# Design review: a minibinder for a DUF721 domain-containing protein from Acidobacteriota

Target sequence: MKLADKIKEQLASEWFTEIYKNKIRSLRTRSYKMPIPEKENKTEIQHTLLGIELKVGKLRLSCPDLSTARYLQIFARLGINEVAIPYEITKISHCADELESSWQKTLLSLENEIKNINPKLKSKIKAELIRIIRDEVKQIGAGPKMPEFPQQTKQRKSS

Starting binder sequence: GKEEIIKILKQRIKQLIKQIIWLLGFFKDLIEDFIDYLKGKPKNPDKKLKDYIKDFINDYKRLIKTIIRLIITIILLKYVKNN

Here is the predicted structure of the unmutated complex.
């Protein structure tokens, strides 16, 4: 059994994509595609006069609020460019917290499994874990796109 | 330079317009789910009336802030073009 597979099994229901599948995609969500590369990215959330920005490498993405920026940051850091976002604003921050906790537990499990092993192997297994997560999120999918808005005109309302 | 600033502001305006459309989509979703809740068929059985009200308020706040940012960005673009 590969070490990455062992770590995934140790996380069980707390595995990143189990949370994404069972606790996020089960909500009403809409897909969102970020114009970012599918690789591990350096990310930063910046508070500017004109709003909140999520920086992904050299790219800057305007975000409507901090909870959305935190949520998207988790995926952007892993190079996952198309994701489901729950519309329920009270859920976005909670979902971000759960996913970040899952990733930190994954890193802790990796550290425990390879204690006293060279750093090159740790980096290789981390990259494999990221690839597994990215592929699984892509397989689960981002779900439905934004809804088409109904047209609202004086004529329609006056009938 | 001036030309680069104009390009950045135009791109920001496009992003903000897309955000407004996106937030209106979420507002529509929230309304539909709230109607289902009032009919006794909530999509999320753990969600209480207080949670729906909080979501409505937060959606309204996000939408208004984004519209204000769009207006400010448009004003700034006009200023830079004229000076």
């Amino acid at each position: 059994m590969k070490l990455a597979d062992k770590i995934k099994e140790q996380l069980a229901s707390e595995w990143f994509t189990e949370i994404y599948k069972n606790k996020i995609r089960s909500l009403r969500t809409r897909s969102y595609k970020m114009p970012i590369p599918e690789k591990e990215n350096k990310t930063e959330i910046q508070h500017t006069l004109l709003g909140i920005e999520l920086k992904v490498g050299k790219l800057r993405l305007s975000c409507p609020d901090l909870s959305t920026a935190r949520y998207l940051q988790i995926f952007a850091r892993l190079g996952i460019n198309e994701v489901a976002i729950p519309y329920e604003i009270t859920k976005i921050s909670h979902c971000a917290d759960e996913l970040e906790s899952s990733w930190q537990k994954t890193l802790l499990s990796l550290e425990n499994e390879i204690k006293n092993i060279n750093p090159k192997l740790k980096s290789k297994i981390k990259a494999e874990l990221i690839r597994i997560i990215r592929d699984e999120v892509k397989q689960i999918g981002a779900g439905p796109k934004m809804p088409e808005f109904p047209q609202q005109t004086k004529q329609r309302k006056s009938s | 330079g001036k030309e680069e600033i104009i390009k950045i502001l135009k791109q920001r305006i496009k992003q903000l317009i897309k955000q407004i459309i996106w937030l209106l989509g979420f507002f529509k979703d929230l309304i539909e789910d709230f109607i289902d809740y009032l009919k006794g068929k909530p999509k999320n059985p753990d969600k209480k009336l207080k949670d729906y009200i909080k979501d409505f308020i937060n959606d309204y706040k996000r939408l208004i802030k984004t519209i204000i940012r769009l207006i400010i960005t448009i004003i700034l673009l006009k200023y830079v073009k004229n000076n």

All structures here are predicted, and every binding outcome is computed from them rather than measured.

## The target's Ser62 strand and Ile89 patch

The first variant is Gln15Ser/Gln19Ser/Arg69Phe. In the starting binder, which is the initial reference, both glutamines lie against target Ser62, Gln19 hydrogen-bonds to it, and Arg69 rests on target Leu50 and Gly51. With these mutations in the sequence, predicted affinity is far lower. No reliable bound arrangement emerges. Serine may be too short to reach the strand, but the three effects cannot be separated.

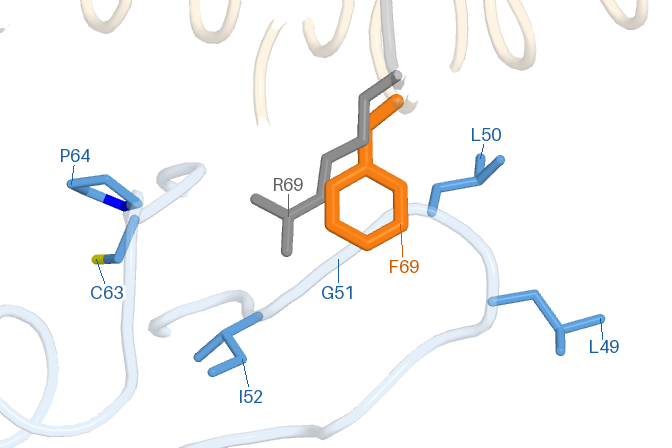
Arg69Phe near target Leu50, Gly51 and Pro64, with the old side chain in gray, the new one in orange and target residues in blue. In every panel, a dashed line is a polar contact in that particular model; the text follows the consensus of the predictions, so the two can differ.

Asn58Asp changes a residue in the binder's second helix that leans on target Ile89. Predicted binding strength seems about level with the reference, which stays in place. Aspartate keeps that contact, probably because it is nearly the same shape.

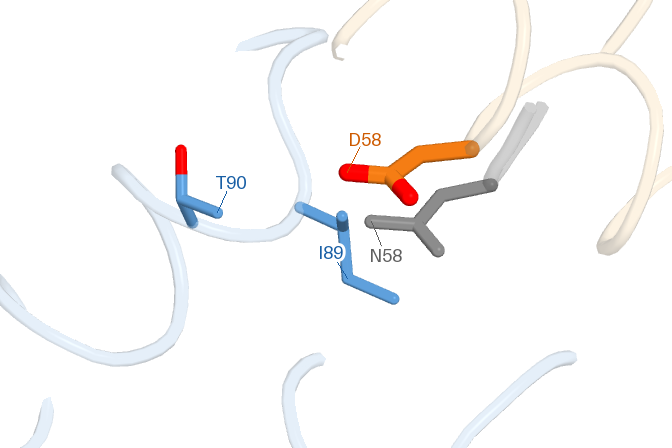
Asn58Asp beside target Ile89 and Thr90.

Ile17Pro/Asn44Asp alters a first-helix residue with no consistent target contact and a loop residue that grazes target Lys91. The modeled complex suggests tighter binding, and this becomes the reference. Asp44 forms a salt bridge with Lys91, though it also sits near the target's like-charged Glu88. Pro17 makes no lasting contact, and proline usually strains a helix. The bridge may help, but neither mutation is tested alone.

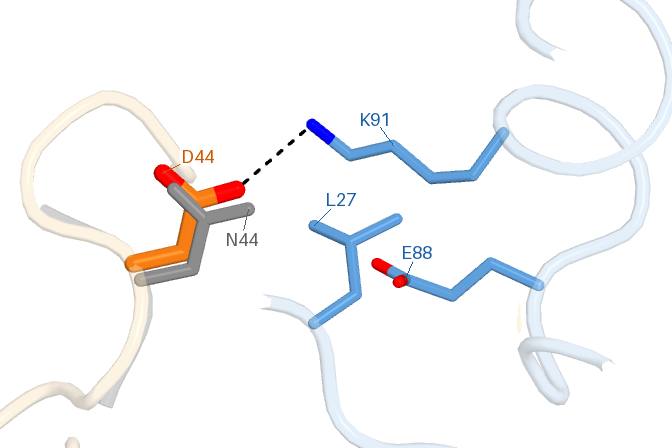
Asn44Asp with target Glu88 and Lys91.

Asp59Asn removes a charge from a second-helix position that has no regular partner on the target. The predicted effect is favorable, and the mutation is carried forward. Asn59 makes no steady contact in this model either, but binder Arg62 gains a hydrogen bond to target Thr68, and binder Lys28 no longer sits near target Arg30. The benefit may be indirect, with the lost negative charge freeing Arg62 to face the target.

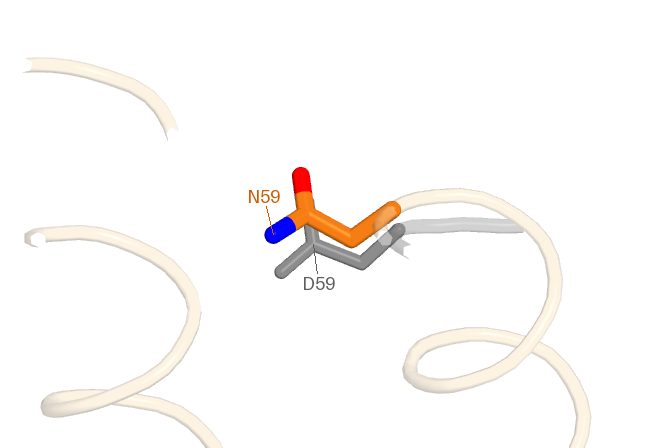
Asp59Asn, with no target residue close enough to be drawn.

## Around target Leu50, Tyr87 and Asp65

Arg12Tyr/Arg62Phe replaces two binder arginines. Arg12 hydrogen-bonds to target Thr48 and the Leu50 backbone and pairs with Glu53. Arg62 lies across target Pro64, Asp65 and Ile89, with a salt bridge to Asp65 and its hydrogen bond to Thr68. With both replaced, predicted affinity drops sharply. Tyr12 still touches Leu50 and hydrogen-bonds to Glu53, and Phe62 keeps the packing, but neither forms a salt bridge. Leaving Asp65 beside an uncharged ring is one plausible cost.

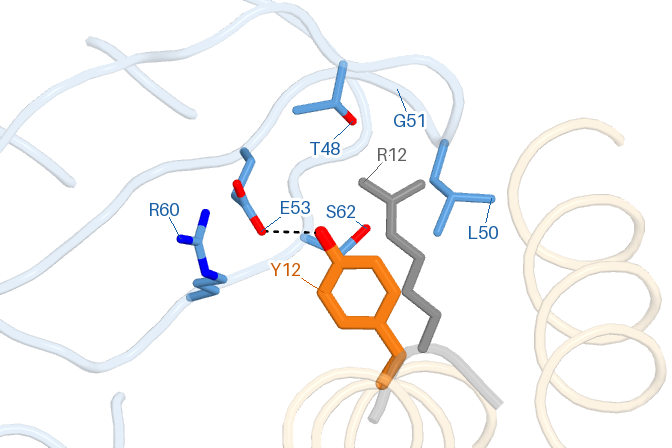
Arg12Tyr among target Thr48, Leu50, Glu53 and Ser62.

In Gln15Met/Asp33Ser, the original Gln15 hydrogen-bonds to the backbone of target Arg60 and Ser62, while Asp33 pairs with target Arg28 and hydrogen-bonds to Tyr87. Under this variant, the modeled interaction is strongly disfavored. Met15 only brushes target Leu61 and Ser62, and Ser33 merely rests against Arg28. Both sites lose their polar bonds, so either could be responsible.

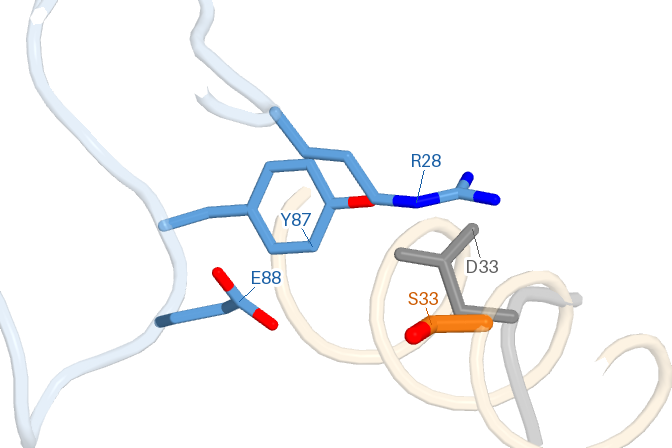
Asp33Ser with target Arg28, Tyr87 and Glu88.

Leu16Ile/Leu30Asn/Leu76Gln changes three binder leucines: Leu16 grazes target Ser62, Leu30 sits on Tyr87, and Leu76 on Leu50. Once these are swapped, affinity is expected to be much lower. The new residues keep the same partners, so the contacts alone explain little. Polar amides probably suit these hydrophobic surfaces less well than leucine does.

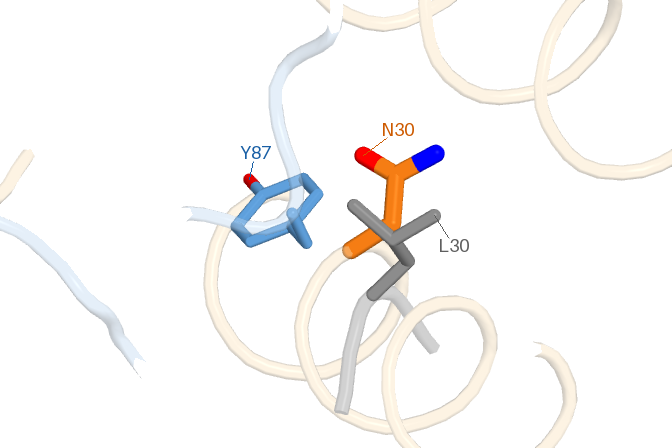
Leu30Asn against target Tyr87.

Arg62Ile acts alone on the binder arginine that bonds to target Asp65 and Thr68. Predicted binding strength seems far below the reference. Isoleucine still touches Pro64, Asp65 and Ile89 but makes neither polar bond, and binder Asp55 and Asn58 lose contact with target Glu88 and Ile89. Hydrophobic packing alone appears insufficient here.

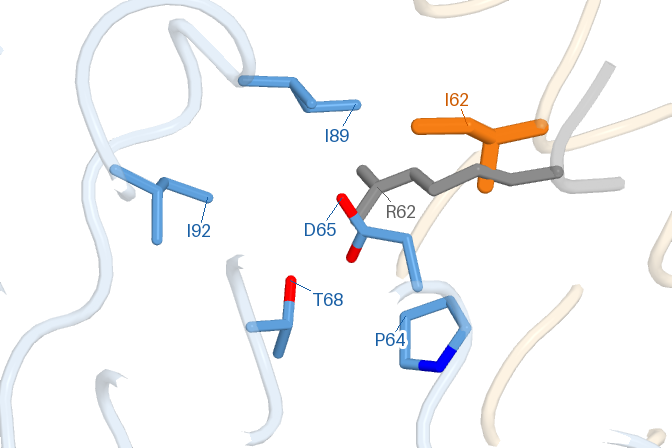
Arg62Ile among target Pro64, Asp65, Thr68 and Ile89.

Arg62Lys keeps the positive charge at that same site facing Asp65. The modeled complex suggests much looser binding. Lysine preserves the salt bridge but loses the Thr68 hydrogen bond and the packing on Pro64 and Ile89. Together with the other replacements, this suggests that the site needs arginine's broad, flat guanidinium group, which supplies charge, hydrogen bonding and packing at once.

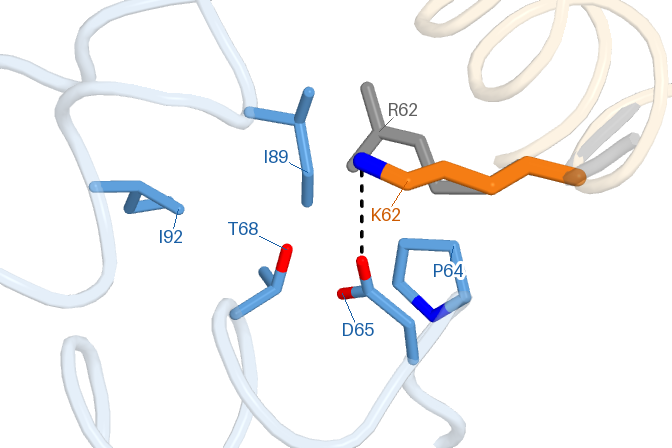
Arg62Lys among target Pro64, Asp65, Thr68 and Ile89.

## The target surface facing the first helix

Arg12Leu/Ile21Ala/Asp29Ser changes the arginine bonded to target Thr48, Leu50 and Glu53, an isoleucine on target Phe149, and an aspartate that pairs with target Arg30 and touches Tyr87. The computed effect on binding is favorable, and all three mutations enter the reference. Leu12 simply packs on Leu50, Ala21 only skims Phe149, and Ser29 hydrogen-bonds to Arg30 while staying on Tyr87. Binder Leu24 now meets Phe149 and Lys28 meets target Pro147, although Asp44 loses its bridge to Lys91. Smaller side chains may let the helix settle better, but no single mutation can be credited.

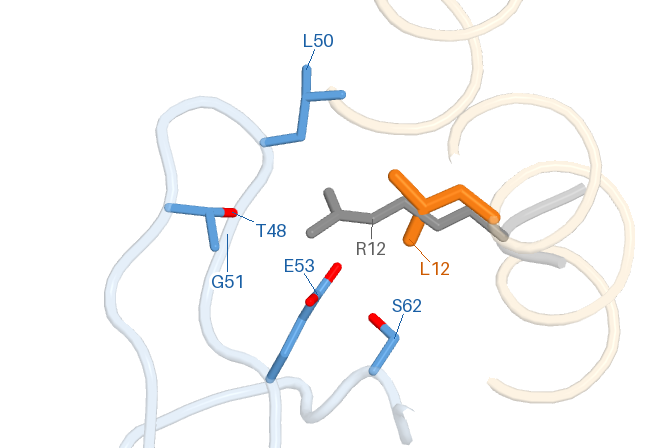
Arg12Leu with target Thr48, Leu50 and Glu53.

Gly25Ala adds a methyl group where the binder helix lightly touches target Met146 and Pro147. In this case predicted affinity decreases, and the reference stands. Alanine packs on both residues, but neighboring Phe26 loses contact with target Ile85. Although alanine generally favors helices, even a methyl may hold this one away from the target.

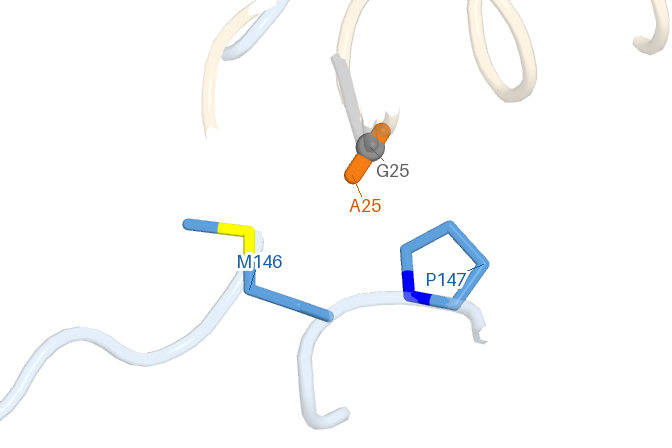
Gly25Ala beside target Met146 and Pro147.

Gln19Arg/Ser29Gln/Lys47Leu involves three polar binder residues: Gln19 hydrogen-bonds to the side chain and backbone of target Ser62, Ser29 to Arg30, and loop residue Lys47 pairs with Glu88. The modeled interaction is heavily disfavored under this variant. Arg19 retains only contact with Pro64, Gln29 keeps the Arg30 bond, and Leu47 lies against target Arg28. The lost Ser62 bonds and Glu88 bridge are the likeliest causes.

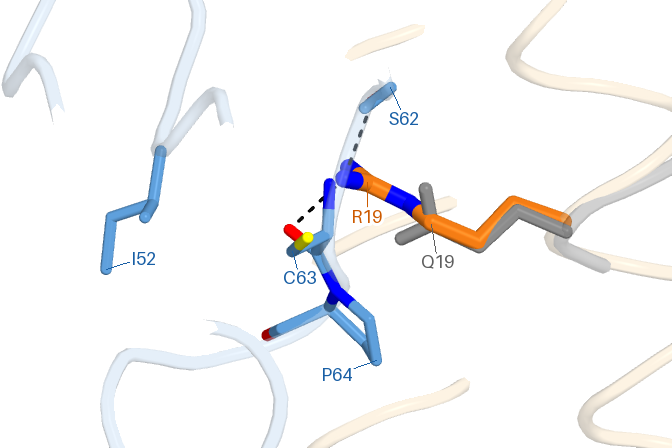
Gln19Arg near target Ser62, Cys63 and Pro64.

Gly25Asp puts a charged side chain at the binder position next to target Met146 and Pro147. With aspartate there, affinity is predicted to be far lower. It gains a salt bridge to target Arg30 and a hydrogen bond to Tyr87, yet binder Trp22 loses target Tyr32 and Phe26 again loses Ile85. As with alanine, added bulk seems to disturb the aromatic packing, and the new polar bonds do not compensate.

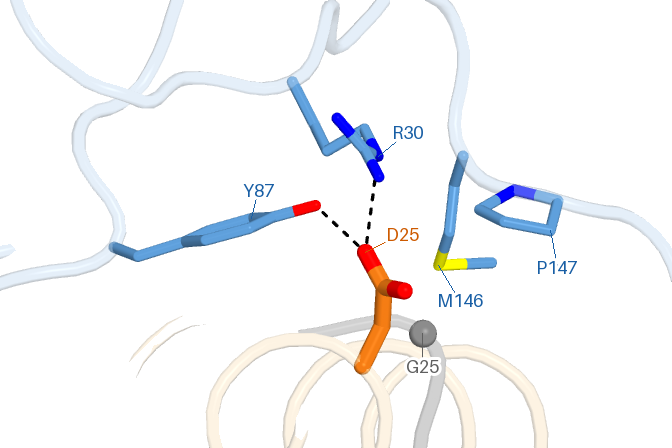
Gly25Asp among target Arg30, Tyr87, Met146 and Pro147.

## Around target Arg28 and Arg30

Asp33Gln lengthens and neutralizes the binder residue that bonds to target Arg28 and Tyr87. Computed binding strength seems far lower than for the reference. Gln33 only rests on Arg28, and binder Leu30 also leaves Tyr87. Serine lost the same polar bonds earlier, so the site probably needs a short acidic side chain that engages both partners.

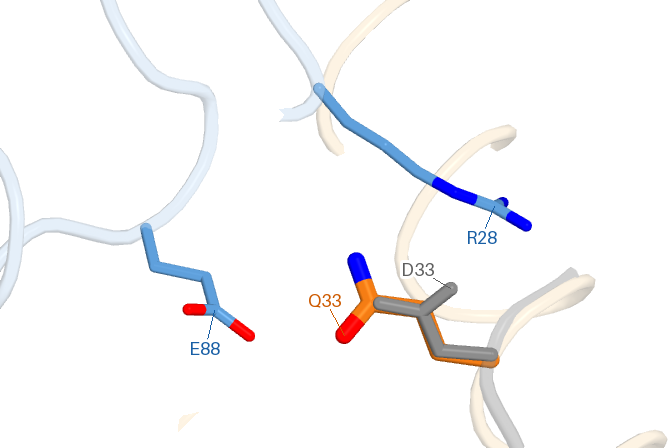
Asp33Gln near target Arg28 and Glu88, with the old binder laid onto the new pose.

Leu12Arg/Ser29Asp/Asn58Gln restores two starting residues and lengthens a third. In the reference, Leu12 touches target Leu50, Ser29 bonds to Arg30, and Asn58 lies on Ile89. The modeled complex suggests that binding loosens greatly. Arg12 regains its salt bridge to Glu53, Asp29 pairs with Arg28 and Arg30, and Gln58 stays on Ile89. However, binder Lys28 leaves Pro147 and sits near the like-charged Arg30, while Asp33 stops packing on Tyr87. These shifts may outweigh the added bridges, though the individual effects are unresolved.

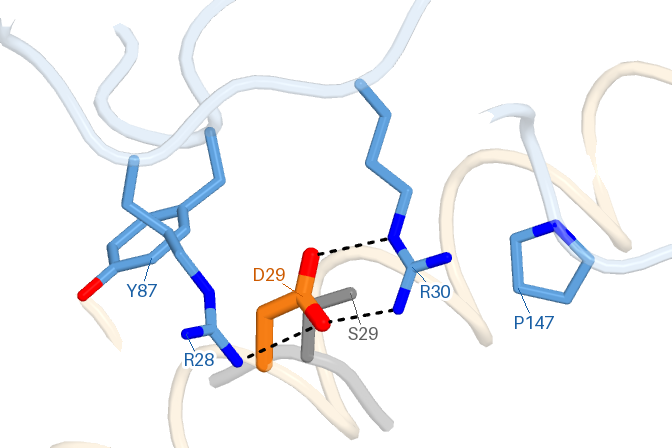
Ser29Asp among target Arg28, Arg30 and Tyr87.

## What the target wants from a binder

The best design carries Arg12Leu/Ile17Pro/Ile21Ala/Asp29Ser/Asn44Asp/Asp59Asn. It is predicted to bind far better than the start, with a confidently modeled interface.

Final binder sequence: GKEEIIKILKQLIKQLPKQIAWLLGFFKSLIEDFIDYLKGKPKDPDKKLKDYIKDFINNYKRLIKTIIRLIITIILLKYVKNN

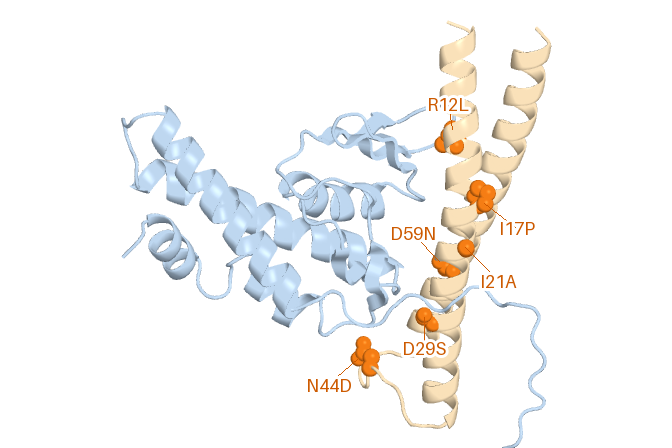
The whole final complex, with the target in pale blue, the binder in pale orange and side chains that differ from the start as orange spheres.

The predictions favor an aromatic center on the binder's first helix. Trp22 lies against target Tyr32, Pro64, Thr68, Ile85 and Met146, and Phe26 against Ile85, Tyr87 and Met146, although neither is mutated here. Glycine at position 25 appears to give them room.

Around this center, the clearest predicted preferences are binder Arg62 facing target Asp65 and Thr68, and binder Asp33 facing target Arg28 and Tyr87. Neutral asparagine is favored over aspartate at position 59, while position 58 accepts either. Evidence from combined mutations also supports glutamines at 15 and 19 along the Ser62 strand, leucines at 30 and 76, and the grouping of Leu12, Ala21 and Ser29.

The predictions argue against adding a side chain at 25, neutralizing 33, or treating lysine as a substitute for Arg62. Extra salt bridges are no guarantee of higher predicted affinity, particularly when they come at the expense of existing packing.